Designing a minibinder against a cupin barrel protein

The target is a Cupin 2 conserved barrel domain-containing protein from Candidatus Pacearchaeota, possibly a single domain of it: MEKIYSKTNPKILLHVLNKKEDITSQRNSLSPEDEFLQVACLSADEGKTIFPHKHLECRKIVSMNQESWIVIEGIIKVTLYDLDDMVLKEEILKQGDCLITFRGAHSFVSLEEGTKIYEYKTGPYEGKEKDYVSIDS

The starting binder has 89 residues: GDAASGSSSPDALAFLRRFMRERYDGFIARNEEYVDRFTRPRLRATLVRNAASLFEYLAGKAGLVPSPAQVERFKRVFDRRLRQYLAAR

Predicted complex (target, then binder):
Amino acid sequence: MEKIYSKTNPKILLHVLNKKEDITSQRNSLSPEDEFLQVACLSADEGKTIFPHKHLECRKIVSMNQESWIVIEGIIKVTLYDLDDMVLKEEILKQGDCLITFRGAHSFVSLEEGTKIYEYKTGPYEGKEKDYVSIDS
Amino acid sequence: GDAASGSSSPDALAFLRRFMRERYDGFIARNEEYVDRFTRPRLRATLVRNAASLFEYLAGKAGLVPSPAQVERFKRVFDRRLRQYLAAR
Repeated sequence: MEKIYSKTNPKILLHVLNKKEDITSQRNSLSPEDEFLQVACLSADEGKTIFPHKHLECRKIVSMNQESWIVIEGIIKVTLYDLDDMVLKEEILKQGDCLITFRGAHSFVSLEEGTKIYEYKTGPYEGKEKDYVSIDS
Repeated sequence: GDAASGSSSPDALAFLRRFMRERYDGFIARNEEYVDRFTRPRLRATLVRNAASLFEYLAGKAGLVPSPAQVERFKRVFDRRLRQYLAAR
């Protein structure tokens, strides 16, 4: 797991990168507990059972749209930005690699035909106008 | 063949020309729904940077490692053609 902090406000965690090879048998949270998008990873060996369970209903206030990309197949190059819209990092993500953005802009380009990605984000979804703004407007 | 000593010369230029001939139109088409946003300088710069990333990746698969100067040349050629396309719309 690589944590990417703001240069303009060094206490603010912006992005997390977690490569497929970083996933171990120990369950690791990739999100600070107080962030709105909670992502964790683990590997399960043969016979490992996750017993049936159901999550409690609760009301939560979500005050930030946050997003994660998981590469299922293919290759992308992500660009990660600081709060001032300056580029902080570019990274190649392959099958099984994960990006989480808590704050700051992000983008990617697909480097292979047929690249497939899951995109997870906080909800409910209320349309593009309420979800994000372009940083190049 | 082995083009390591010549990667800053005709091989990289030939690959740039091949990219612009064979990949440019497809790249633009895959981003067509956002084409009216490319008149904005920072959005255009993002598209040019992404095209350069694809150029570097494809060159690497062909056994070429473009120099930083060759990547900057690609960006200038791509940006100029993109600007011409936008101006003609």

The target site combines strand residues, including K77, Y81 and V109, with loop residues such as I75, L111, E112, E113 and D136. The binder meets it mainly through its second helix. All structures and binding outcomes here are computed, not measured. Each variant is built from the best design so far, the incumbent, and compared with it.

1. We begin with T46I, N50Q and L54V in the binder's second helix. T46 grazes the target's Y81, N50 rests on V109, and L54 lies against L111. The variant is predicted to bind better and becomes the incumbent. I46 now reaches the target's I135 as well, Q50 stays on V109, and V54 brushes V109, S110 and L111. Elsewhere, binder R37 gains a hydrogen bond to target S134 and R42 meets S137, while L43 eases off D136. The helix may sit more favorably, though no single swap can take the credit.

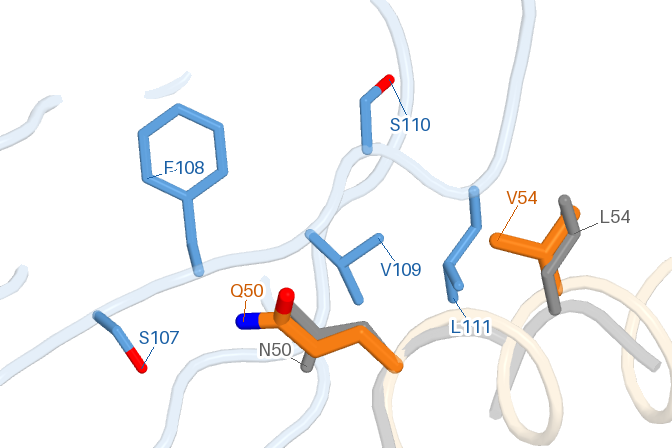
N50Q and L54V beside target residues S107 to L111, with old side chains gray, new ones orange and the target's residues blue. In every panel, a dashed line is a polar contact in that particular model; the discussion ignores those that don't recur across predictions.

2. Next is Y57L. This second-helix tyrosine nestles against the target's I75, L111 and E112 and hydrogen-bonds to E112. The swap is predicted to impair binding severely, and no reliable bound arrangement emerges. Leucine keeps the hydrophobic character but has neither a flat ring nor a polar tip, so one or both probably matter.

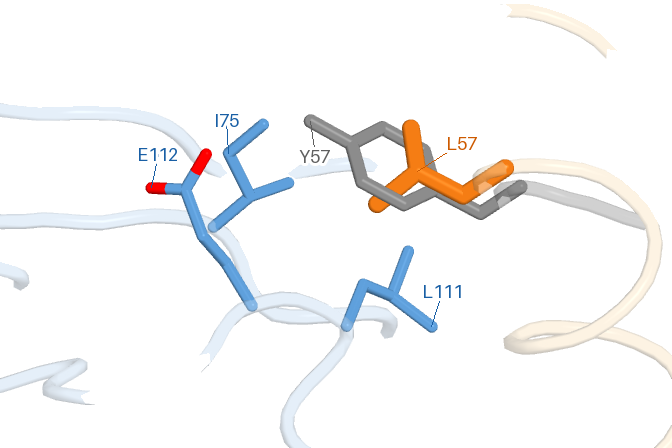
Y57L with the target's I75, L111 and E112.

3. R30F replaces a first-helix arginine that forms a salt bridge with the target's E113. It ranks lower. Phenylalanine finds no lasting contact, suggesting that the charge pair is worth keeping.

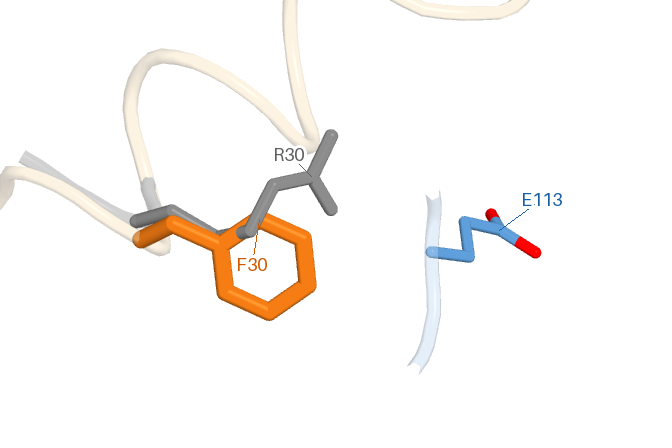
R30F with the target's E113.

4. Now take R37L, R49K and Y57D together. R37, in the first helix, bonds to the target's S134 near the similarly charged K128. R49, in the second, skims V87 and E90, while Y57 sits on the target's I75, L111 and E112. The variant comes out far behind in the prediction, without a dependable placement. Putting aspartate beside the target's acidic E112 is a plausible cause, but the other swaps may contribute.

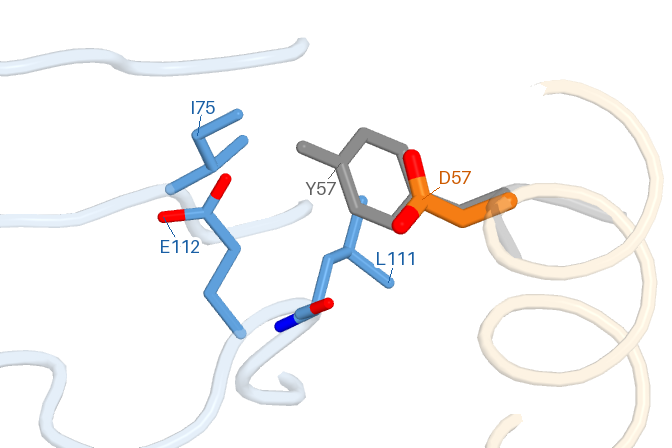
Y57D with the target's I75, L111 and E112.

5. R40S alters the loop before the binder's second helix, where arginine lies against the target's D136 and forms a salt bridge with it. The swap is expected to reduce affinity. Serine hydrogen-bonds to the backbone of D136, which apparently cannot replace a long, positively charged side chain.

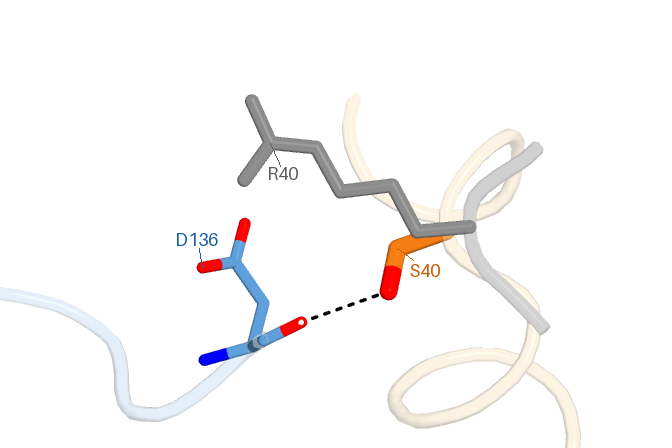
R40S with the target's D136.

6. With L43F we move to a second-helix leucine in light contact with the target's I135 and D136. This variant is predicted to bind worse. The ring settles against D136, and binder S53 packs against target K77. Those added contacts do not explain the setback.

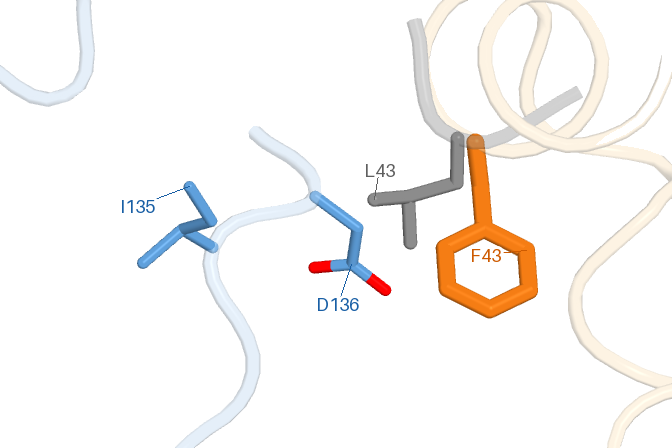
L43F with the target's I135 and D136.

7. R30I, Q50R and L58V come as a set. R30 pairs with the target's E113, while in the second helix Q50 rests on V109 and L58 grazes L111. The variant ranks far lower, and its position on the target is uncertain. Losing the arginine at 30 has already proved unfavorable, and a new one at 50 might be repelled by the target's nearby K77.

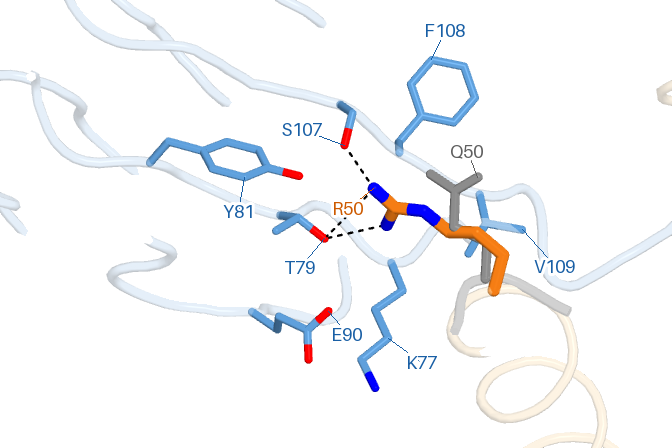
Q50R with target residues including K77, Y81, E90 and V109.

8. L58F puts a ring in place of the leucine that just reaches the target's L111. It comes out behind in the prediction. Phenylalanine makes the same marginal contact, so the extra bulk seems to buy nothing, though why it costs something is unclear.

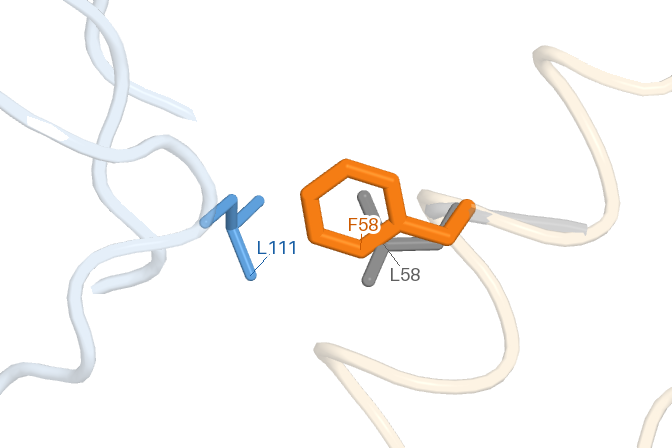
L58F with the target's L111.

9. Consider R37H, Y57L and L58N. R37 bonds to the target's S134, Y57 engages I75, L111 and E112, and L58 brushes L111. The combination is expected to reduce affinity sharply, with no trustworthy model of the complex. Y57L had that effect alone, so we learn little about its companions.

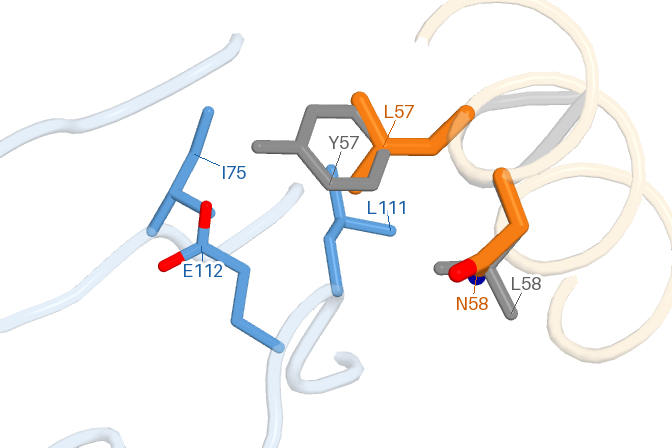
Y57L and L58N laid onto the earlier design's pose, with the target's I75, L111 and E112.

10. R42A, R49L and S53A all fall in the second helix. R42 bonds to the backbone of the target's D85 and touches S137, R49 skims V87 and E90, and S53 hydrogen-bonds to K77. The variant is predicted to bind much worse, with no convincing placement. None of the new side chains can hydrogen-bond, which probably suits this partly polar surface poorly.

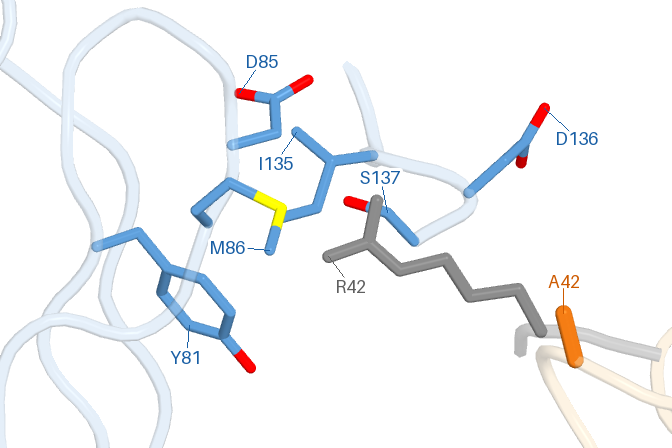
R42A with target residues including D85, D136 and S137.

11. We turn to R40Y, R42I and Q50E. The arginines hold the target's D136 and the backbone of D85, respectively, and Q50 lies on V109. The set is predicted to impair binding greatly, leaving the binder's position unresolved. Removing positive charges and adding a negative one likely works against an acid-rich site.

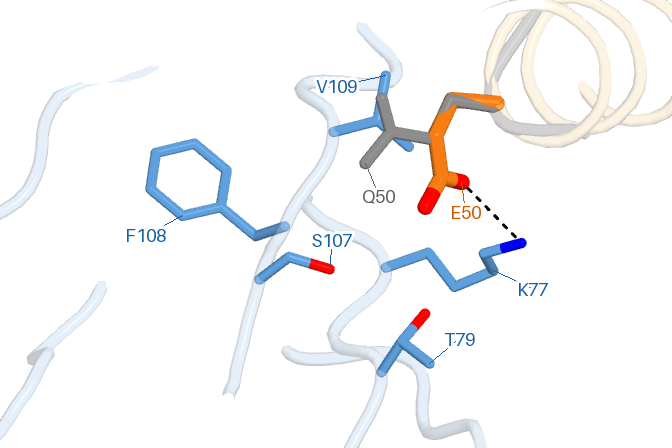
Q50E with the target's K77, T79, S107, F108 and V109.

12. Here we have R37H, I46Y and R49L. R37 bonds to the target's S134, I46 lightly touches Y81 and I135, and R49 just reaches V87 and E90. The variant comes out far behind in the prediction, again without a reliable bound structure. Tyrosine may crowd position 46, or the lost arginines may matter; we cannot separate these explanations.

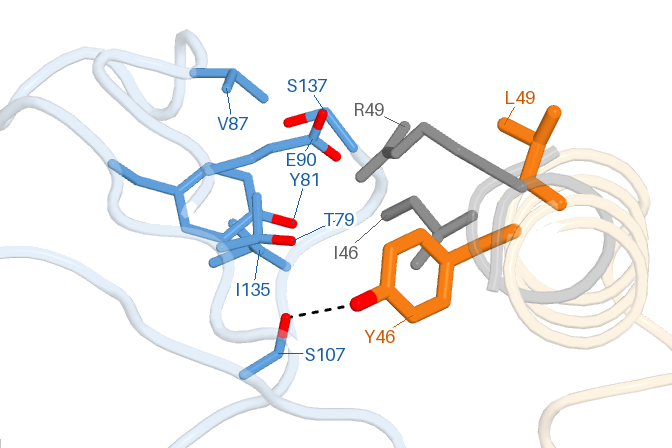
I46Y and R49L with target residues including Y81, V87, E90 and I135.

13. Next come Y57H, L58Q and Q84A. Y57 occupies the target patch of I75, L111 and E112, L58 grazes L111, and Q84, in the third helix, has no persistent target contact. Together they are expected to enhance affinity, giving a new incumbent. H57 preserves the tyrosine's packing and its hydrogen bond to E112, Q58 bonds to the backbone of the target's L111, and A84 stays clear. Binder R40 and L43 also engage target D136 more closely, while R42 leaves S137. Histidine, unlike leucine or aspartate, retains a ring that can donate a hydrogen bond, which likely explains why it is tolerated. Glutamine's new bond may supply the gain, but that swap is not tested alone.

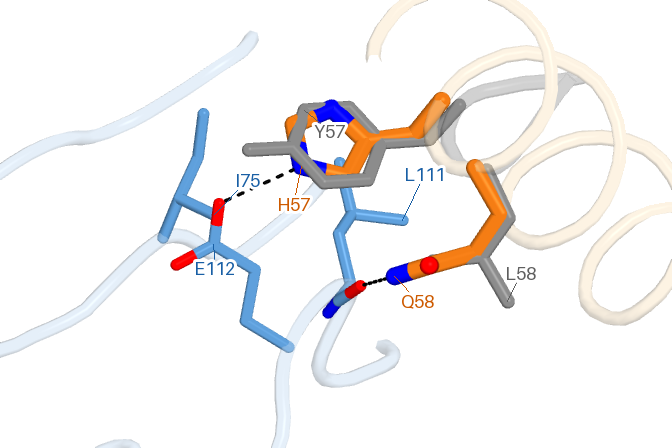
Y57H and L58Q with the target's I75, L111 and E112.

14. R42H, S53W and V54Y bring rings into the second helix. R42 bonds to the backbone of the target's D85, S53 bonds to K77, and V54 brushes V109, S110 and L111. The variant ranks far lower. H42 bonds to the backbone of the target's D136 instead, W53 lies against K77 and E90, and Y54 rests on L111. Meanwhile binder R30 loses its salt bridge to E113, and R40 its packing on D136. The bulkier side chains may shift the binder, sacrificing established contacts.

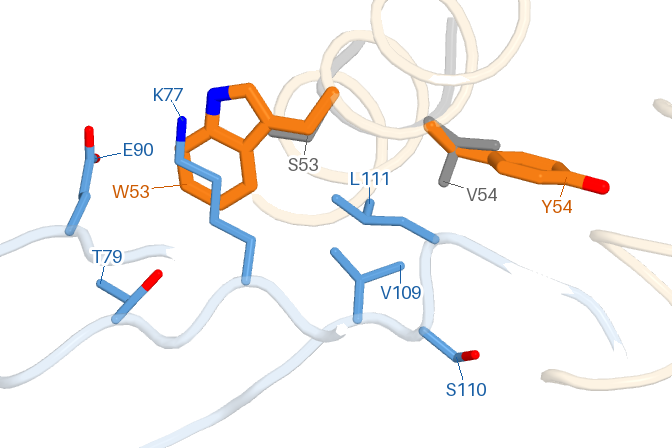
S53W and V54Y with target residues including K77, E90 and L111.

15. L47F changes a second-helix leucine that has no regular contact with the target. It is predicted to improve binding and joins the incumbent. F47 stays off the target too, and the only new interaction puts binder R49 near the target's like-charged K77. The contacts offer no explanation, although better packing within the binder is conceivable.

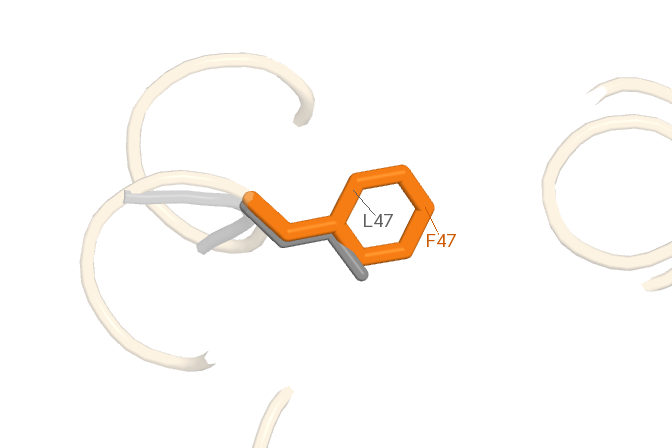
L47F, with no target residue close enough to be drawn.

16. Now G1H, S53A and V54L. G1, at the binder's N-terminus, has no stable target contact, S53 bonds to the target's K77, and V54 now packs against L111. The variant is predicted to bind much worse. H1 remains free, L54 stays on L111, and A53 only skims K77, V109 and L111. Binder R49 is no longer close to K77. Losing serine's hydrogen bond is a likely cause, though the larger residue at 54 may contribute.

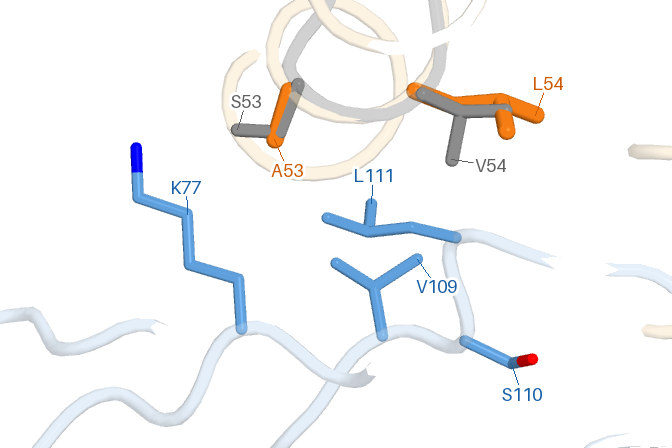
V54L and S53A with the target's K77, V109, S110 and L111.

The best design is variant 15, carrying T46I, L47F, N50Q, L54V, Y57H, L58Q and Q84A. It is predicted to bind far better than the start, with a confidently modelled interface: GDAASGSSSPDALAFLRRFMRERYDGFIARNEEYVDRFTRPRLRAIFVRQAASVFEHQAGKAGLVPSPAQVERFKRVFDRRLRAYLAAR

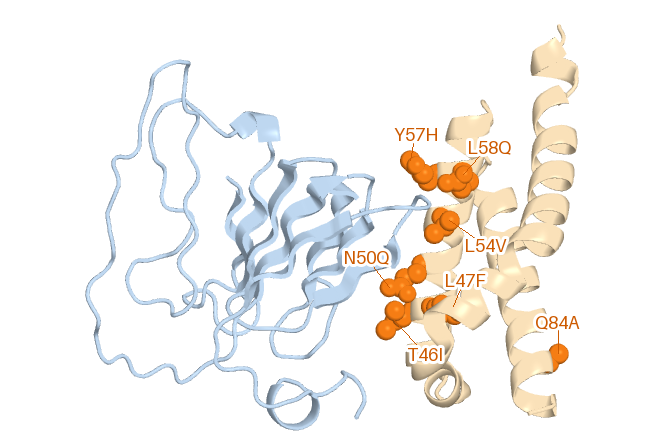
The whole final complex, with the target pale blue, the binder pale orange and side chains that differ from the start as orange spheres.

What does this target want? The predictions favor a ring that can hydrogen-bond at binder position 57, histidine or tyrosine, against the target's L111 and E112. Around it, the best design places Q50 on V109, a compact V54 on L111, S53 bonded to K77, and Q58 bonded to the L111 backbone, although those choices are only tested in combinations. Phenylalanine is favored at 47, off the interface.

The predictions also favor positive charges facing the target's acids, most clearly binder R30 with E113 and R40 with D136. In the final model, binder R49 also pairs with E90, K61 with E112, and E33 with the target's basic K128, while R37 bonds to S134 and R42 to the D85 backbone. On this computed evidence, avoid stripping away those arginines or the hydroxyl at 53, putting leucine at 57, or enlarging 43 or 58 to phenylalanine. An acid at 57 and bulky rings at 53 and 54 are suspect too.